A nanobody against an HxlR-type helix-turn-helix protein

The starting design is a 113-residue nanobody set against an HTH hxlR-type domain-containing protein from the TACK group of archaea. All structures and outcomes here are computed predictions, and none has been checked by experiment. Residues are numbered sequentially along each chain, without an antibody scheme.

Target: MKRVLQEDEICLCALKGTIDLVARKWSLFVLNVIGNNERLRFHEIMDMLEGVSPTTLTETLDKLVTLGLIKRDSYLETPPRVEYSLTAQGSELRAAIHPLLMWAAKKDPAKGRDPGCPVFARVAICP

Starting nanobody: EVQLVESGGGVVQPGGSLRLSCVASRIDSKIEIIAWYRQTPGNQRDWLATIMRKDKTLYADSVKGRFTVSRDNAKNTVYLQMNSLRPEDTALYYCRDLELNYWGQGTLVTVSS

This is the structural model for those sequences.
Amino acid sequence: MKRVLQEDEICLCALKGTIDLVARKWSLFVLNVIGNNERLRFHEIMDMLEGVSPTTLTETLDKLVTLGLIKRDSYLETPPRVEYSLTAQGSELRAAIHPLLMWAAKKDPAKGRDPGCPVFARVAICP
Amino acid sequence: EVQLVESGGGVVQPGGSLRLSCVASRIDSKIEIIAWYRQTPGNQRDWLATIMRKDKTLYADSVKGRFTVSRDNAKNTVYLQMNSLRPEDTALYYCRDLELNYWGQGTLVTVSS
């Protein structure tokens, strides 16, 4: 007998991929750093995310690209370059996570308001 | 498009050594952050080692102490020195430019008696 979900119920098992993504610190940090700066190269992201290893950053970027949350643009120049930016879905996810980040900042206001932090959350301001 | 080319793979006995090379196909392409991966059939690619700017290196626990990554900037080449090879090191070995997201086509390493 299959269970019929109520209108206010969500099956968390079906959301496993997204839940695993948002549960990882570096996924949230990368998403917000790219969103704050519109377009970034790999080394720029790594420099802004103190303590991230190149391997962890690469895996995080790969997952975000595969899930359609960021895009990777290649430019065949001399020298060549690659840049990362948010997709529309990535922008939507960033906005959806913002209330969680605000809640977390309330629990530790001093740490959530460090003016020197290059990794901050910002929601697009609607006029 | 810039390609990376791996070389130096082959057949070696357990306990043996091999040195792999990774070079960019375009002479004007500077390789700055290079990682080595390996892949066995039916599995995803496993990270092994990374060499960064100023030759800072990182290693996976499975190869630490046996594998060494190094760079020759004059030749625009990164090396993976593999010592004390074991049968479980048999795989297709790839290099990847982490800045530009380039992959090589791979070089096969077989460790068997």

CDR3 makes most of the contacts. Its L98 lies against target F42, P54 and T58, while E99 engages target R41 and H43, and L100 rests on target P80, R81 and V82. Binder N101 leans on target R72, and binder R96 forms a salt bridge with target D62 while sitting close to the like charge of that same R72. Elsewhere, binder W47 and T50 hydrogen-bond to target T55, and binder I33 and M52 touch target F42 and P54, respectively. This is the initial working design.

Step 1 combines R26H in CDR1 with L98D in CDR3. The arginine hydrogen-bonds to target T78, and the leucine covers target F42, P54 and T58. Predicted affinity falls sharply, and the variant has no reliable pose. A carboxylate on a largely nonpolar patch is a likely cause, though the loss of the arginine may contribute.

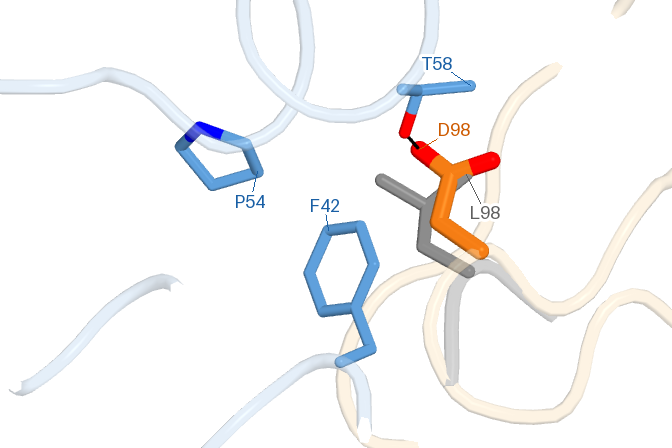
L98D beside target F42, P54 and T58, with the old side chain gray, the new one orange and target residues blue. Throughout, dashed lines are the polar contacts of just the one model drawn; a bond that most other predictions lack is treated as absent in the text.

Step 2 is E99V. This CDR3 glutamate forms a salt bridge with target R41 and hydrogen-bonds to both the backbone and side chain of target H43. The modelled interface deteriorates badly, leaving the nanobody's placement uncertain. Valine's short, nonpolar side chain can make none of those bonds, which probably matters at this stage.

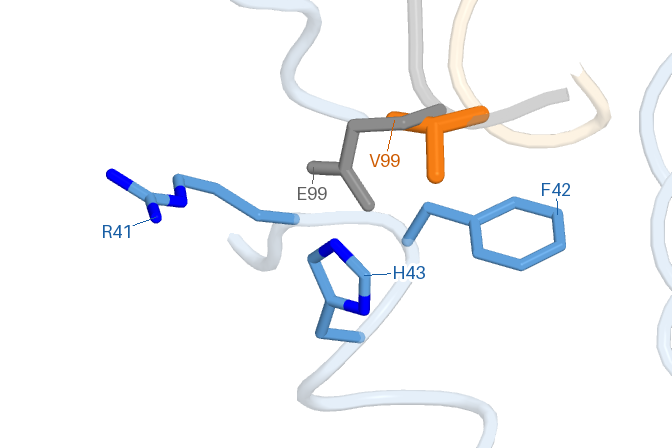
E99V beside target R41, F42 and H43.

Step 3 pairs D28Q in CDR1 with R53T in CDR2. The aspartate only grazes target T78, and the arginine lies against target H43. Predicted binding is much weaker, with no dependable pose. These modest contacts do not readily explain so large a loss.

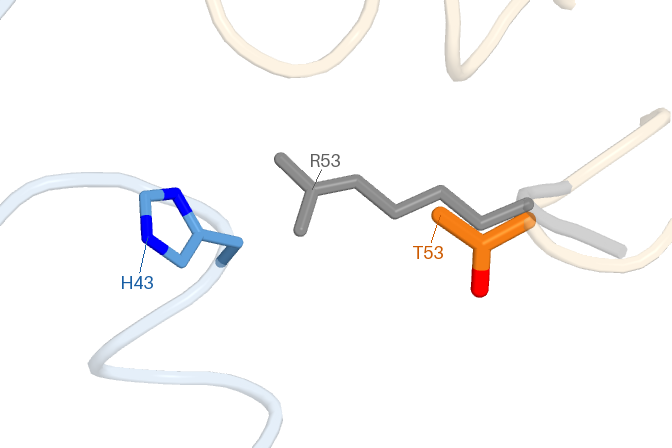
R53T near target H43, with the variant laid onto the earlier design's pose.

Step 4 makes R53Q, E99Q and L100D. The first two old residues contact target H43, the glutamate also pairs with target R41, and the leucine spans target P80 to V82. The variant is inferior by the score. Binder Q53 loses steady contact, while Q99 keeps the hydrogen bonds to target H43 but lacks the salt bridge. Binder D100 pairs with target R41 and bonds to the backbone of target V82. The losses may outweigh these gains, but the three replacements cannot be separated.

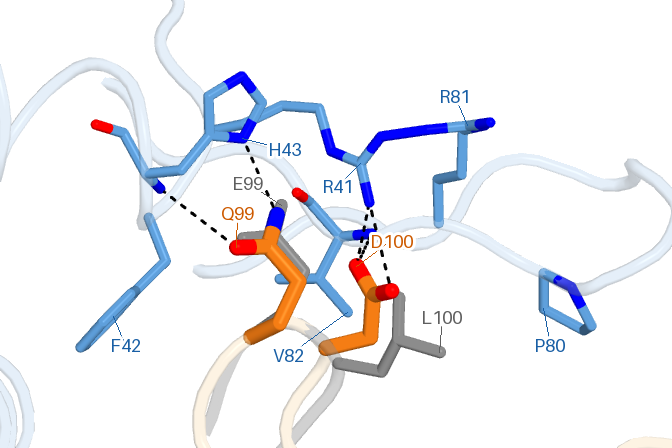
L100D and E99Q among target R41, F42, H43 and P80 to V82.

Step 5 changes CDR1 with D28I, S29T and K30R. The aspartate and serine brush target T78 and P80, respectively, and the lysine has no lasting contact. Predicted affinity rises, and all three replacements enter the working design. Binder T29 just reaches target P79, while I28 and R30 make no steady contact. The contacts do not explain the gain, although a change in loop conformation is possible.

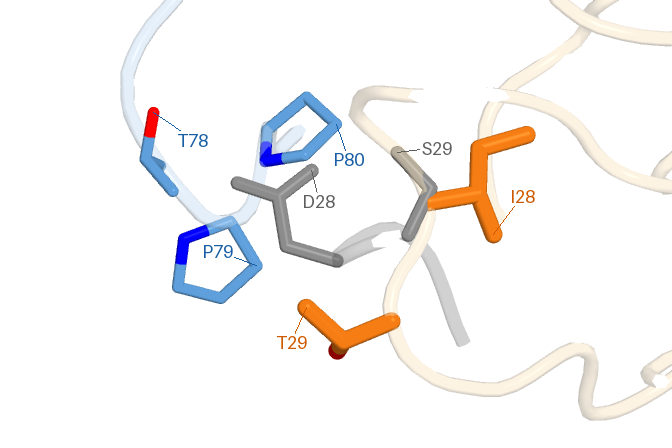
S29T and D28I near target T78, P79 and P80.

Step 6 tries L100V, shortening a CDR3 side chain that now rests on target P80 and R81. Predicted binding is essentially unchanged, and the leucine stays. Valine touches only the proline, suggesting that the extra packing against target R81 is worth little.

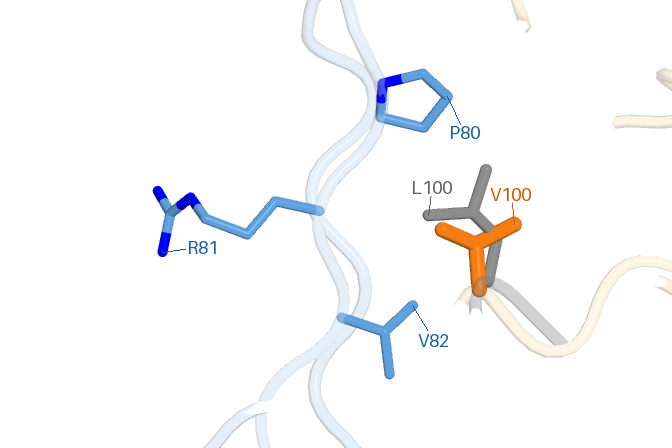
L100V beside target P80, R81 and V82.

Step 7 introduces L98E and Y102G in CDR3, where the leucine sits on target F42, P54 and T58 and the tyrosine on target P80. The result is far inferior by the score. Binder E98 still touches target F42 and hydrogen-bonds to target T58, and binder E99 regains a salt bridge to target R41 that the working design has lost. Neither new residue covers the proline its predecessor did, however, and the added polar bonds apparently cannot compensate.

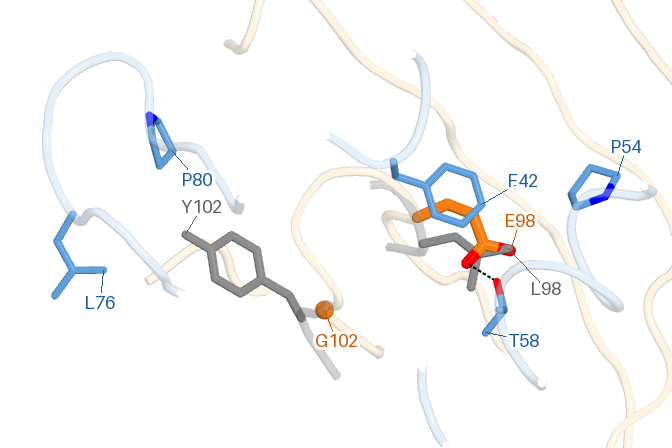
L98E and Y102G with target F42, P54, T58, L76 and P80.

Step 8 replaces both CDR3 leucines through L98Y and L100I. The first contacts target F42, P54 and T58, the second target P80 and R81. Predicted affinity drops steeply, and no convincing pose emerges. Since position 100 tolerates the similarly branched valine, the bulky tyrosine is the likelier cause.

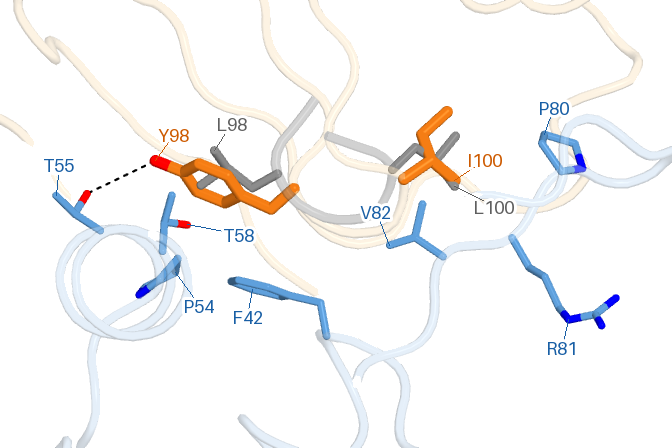
L98Y and L100I with target F42, P54, T58 and P80 to V82.

Step 9 is N101G alone, removing the CDR3 side chain that leans on target R72. Predicted binding is far weaker, and the complex cannot be placed with confidence. Glycine gives up that packing and may also make the loop too flexible.

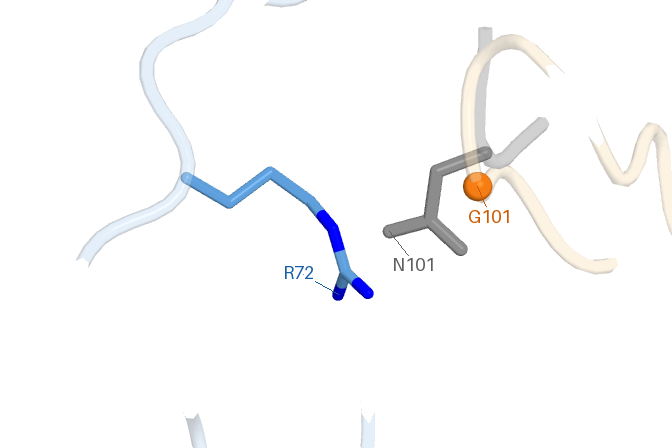
N101G beside target R72.

Step 10 brings together I27D, E99M and L100Y. The CDR1 isoleucine skims target P79 and P80, the glutamate hydrogen-bonds to target H43, and the leucine lies on target P80 and R81. The modelled interface deteriorates severely, with no trustworthy pose. Methionine is a poor substitute for a hydrogen-bonding carboxylate, which would fit step 2, but the other replacements may share the blame.

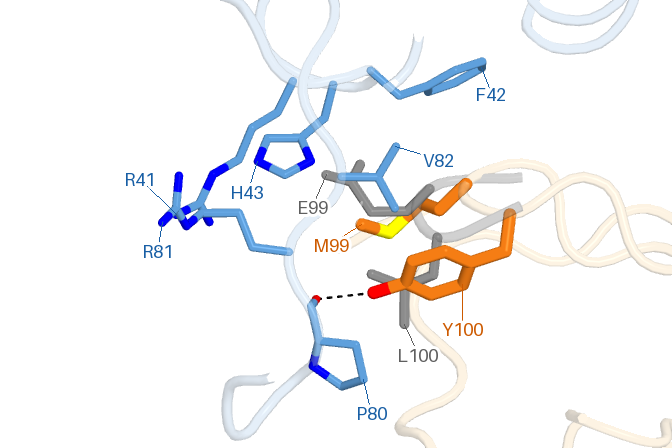
L100Y and E99M among target R41, F42, H43 and P80 to V82.

Step 11 makes L100E and Y102L. Both old residues touch target P80, and the leucine also touches target R81. The modelled interface improves, and the pair is carried forward. Binder E100 forms a salt bridge with target R41 and a hydrogen bond to the backbone of target V82, while binder L102 keeps the proline covered. The fit shifts too: binder I33 moves from target F42 to P54, and the hydrogen bonds from binder W47 to target T55 and from binder E99 to the target H43 backbone disappear. The new charge pair plausibly helps, although aspartate makes the same bonds in the inferior variant of step 4, so context or side-chain length seems to matter.

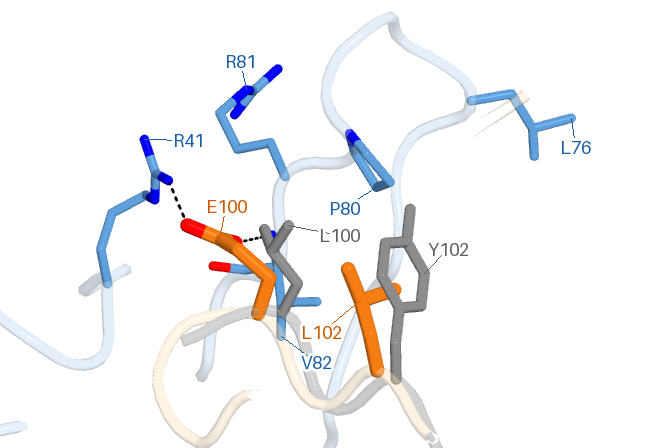
L100E and Y102L with target R41, L76 and P80 to V82.

Step 12 tests T50L in CDR2, where the threonine hydrogen-bonds to target T55. There is a large fall in predicted affinity, and the pose becomes uncertain. Leucine lacks the hydroxyl and needs more room, so this site probably suits a small polar residue.

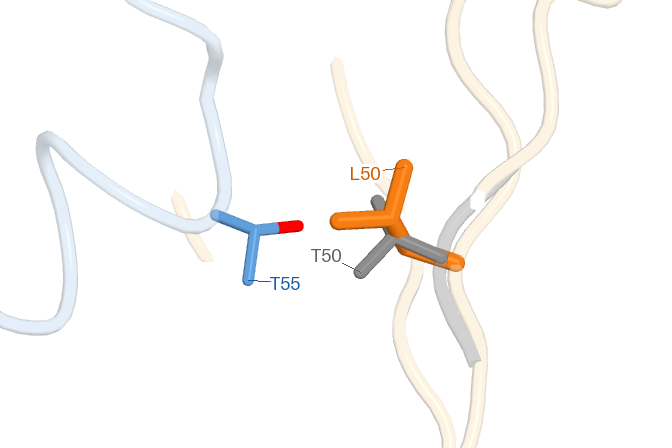
T50L beside target T55, with the variant laid onto the earlier design's pose.

Step 13 combines E99Y and N101E. The glutamate now lies against target F42 and H43, hydrogen-bonding to the histidine, and the asparagine touches target R72. By the score this variant is far inferior, and it has no reliable placement. An acid might be expected to suit the target arginine, but any such benefit seems overwhelmed, perhaps by the tyrosine's bulk.

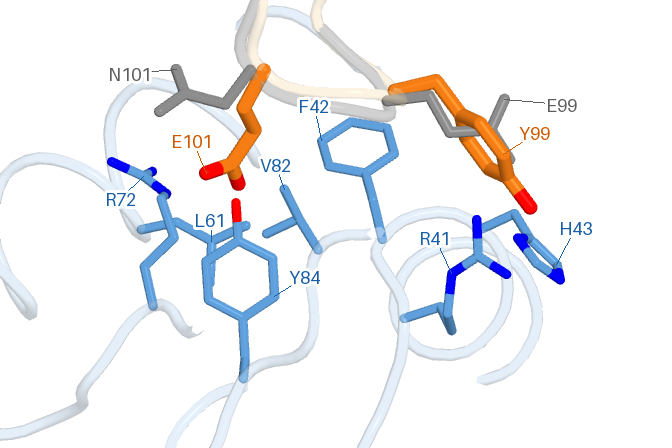
E99Y and N101E laid onto the earlier design's pose, near target R41, F42, H43 and R72.

Step 14 makes R53Y, E100P and L102I. The arginine grazes target H43, the glutamate bonds to target R41 and V82, and the leucine covers target P80. Predicted binding weakens greatly, with no clear pose. Proline removes the charge and constrains the CDR3 backbone, making it a reasonable suspect, though it is not tested alone.

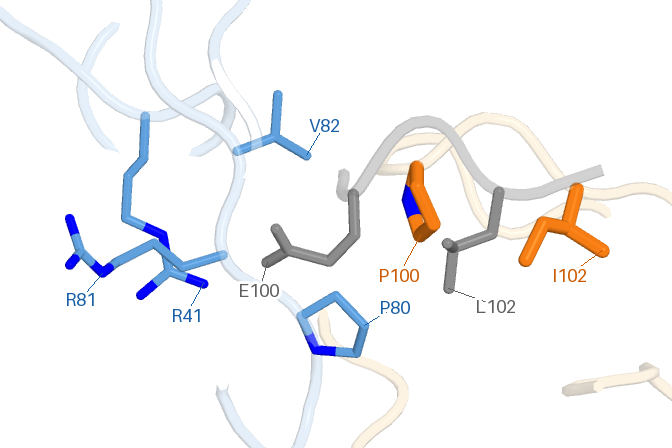
E100P and L102I with target R41 and P80 to V82.

Step 15 applies I33Q, R96K and L98S. The isoleucine and leucine both rest on target P54, the leucine also on target T58, and the arginine pairs with target D62. Predicted affinity falls a long way, and no credible pose is found. Lysine keeps the positive charge, so putting two polar residues over the target proline is the more obvious explanation.

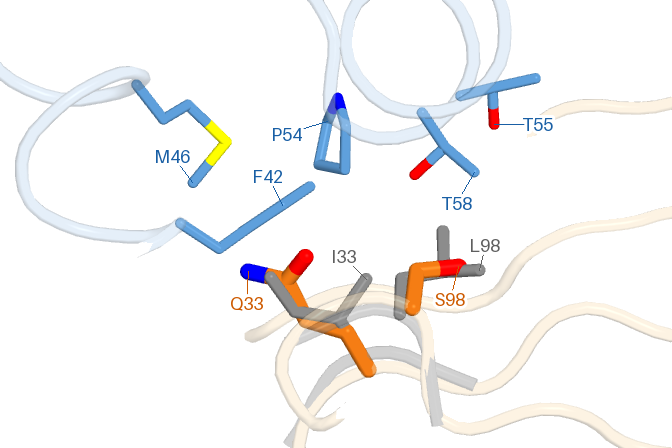
L98S and I33Q laid onto the earlier design's pose, near target F42, M46, P54, T55 and T58.

Step 16 is L58E in CDR2, at a leucine that makes only glancing contact with target S53 and T55. Predicted binding is stronger, and the replacement joins the working design. Binder E58 hydrogen-bonds to target T55. A carboxylate appears to suit this hydroxyl-bearing surface better than a loosely placed hydrocarbon does.

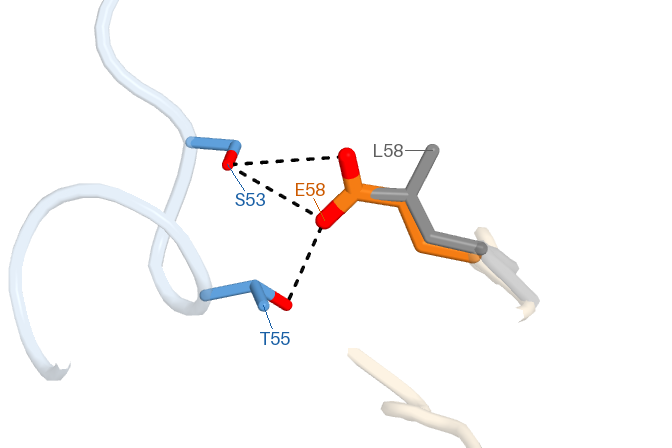
L58E beside target S53 and T55.

Step 17 pairs E100L, which restores the original leucine, with N101Q. The glutamate bonds to target R41 and V82, and the asparagine lies against target R72. The modelled interface deteriorates. Binder L100 returns to target P80 and R81, and binder Q101 keeps the asparagine's contact. Binder I33 shifts from target P54 to F42 and M46, and binder T50 and E58 lose their hydrogen bonds to target T55, with the former now against target P54. Losing the salt bridge may let the whole nanobody shift, though the longer glutamine could contribute.

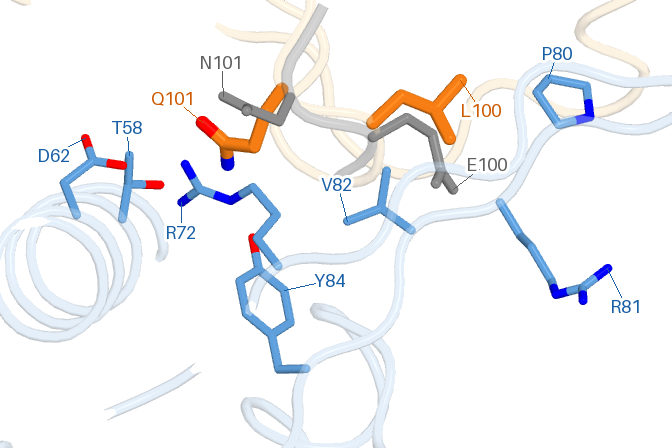
E100L and N101Q with target T58, D62, R72, P80 to V82 and Y84.

Step 18 combines I31M, E100L and N101G. The CDR1 isoleucine has no steady contact, the glutamate holds target R41 and V82, and the asparagine touches target R72. Predicted affinity falls. Binder L100 settles on target P80 and V82, while M31 and G101 make no lasting contact. Binder L102 leaves target P80, and binder I28 reaches target T78. The lost CDR3 contacts are the likely cost, although they do not explain why the fall is milder than with N101G alone in step 9.

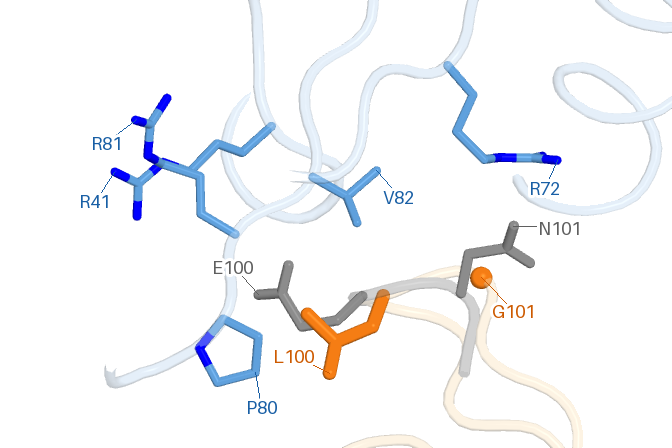
E100L and N101G with target R41, R72 and P80 to V82.

The best design overall is the one from step 16, carrying D28I, S29T, K30R, L58E, L100E and Y102L. It is far superior to the start by the score, and its interface is predicted with confidence.

Final nanobody: EVQLVESGGGVVQPGGSLRLSCVASRIITRIEIIAWYRQTPGNQRDWLATIMRKDKTEYADSVKGRFTVSRDNAKNTVYLQMNSLRPEDTALYYCRDLEENLWGQGTLVTVSS

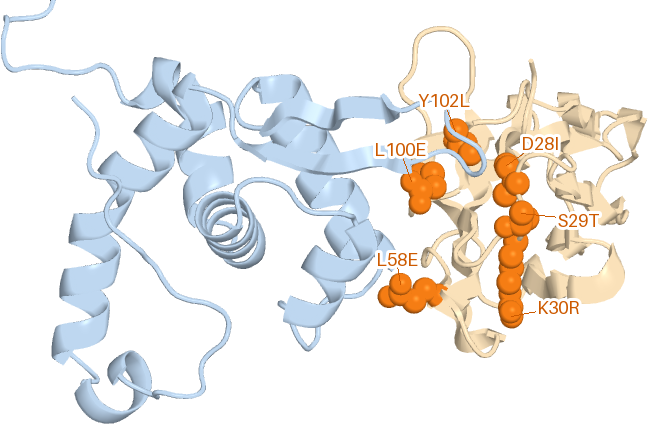
The final complex, with the target pale blue, the nanobody pale orange and side chains that differ from the start as orange spheres.

For this target, the predictions favor nonpolar cover over two prolines, with well-placed polar partners nearby. Target P54 takes binder I33, M52 and L98, the leucine also reaching target T58, while target P80 takes binder L102 with help from framework Q3. Target T55 suits hydrogen-bonding partners, a small threonine at binder position 50 and a glutamate at 58, with binder W47 packed alongside. A glutamate is favored at binder position 100, facing target R41 and the V82 backbone. Binder R96 pairs with target D62, and binder N101 supplies packing against target R72. Binder E99 is worth keeping, since every variant that replaces it fares worse, although its remaining contact with target F42 does not explain why. The CDR1 trio I28, T29 and R30 is likewise favored without a clear structural reason. The predictions argue against leucine at binder position 50, valine at 99 and glycine at 101. Less directly, because the replacements come in combinations, they also discourage acidic, small polar or bulky aromatic residues at 98, proline at 100 and glycine at 102.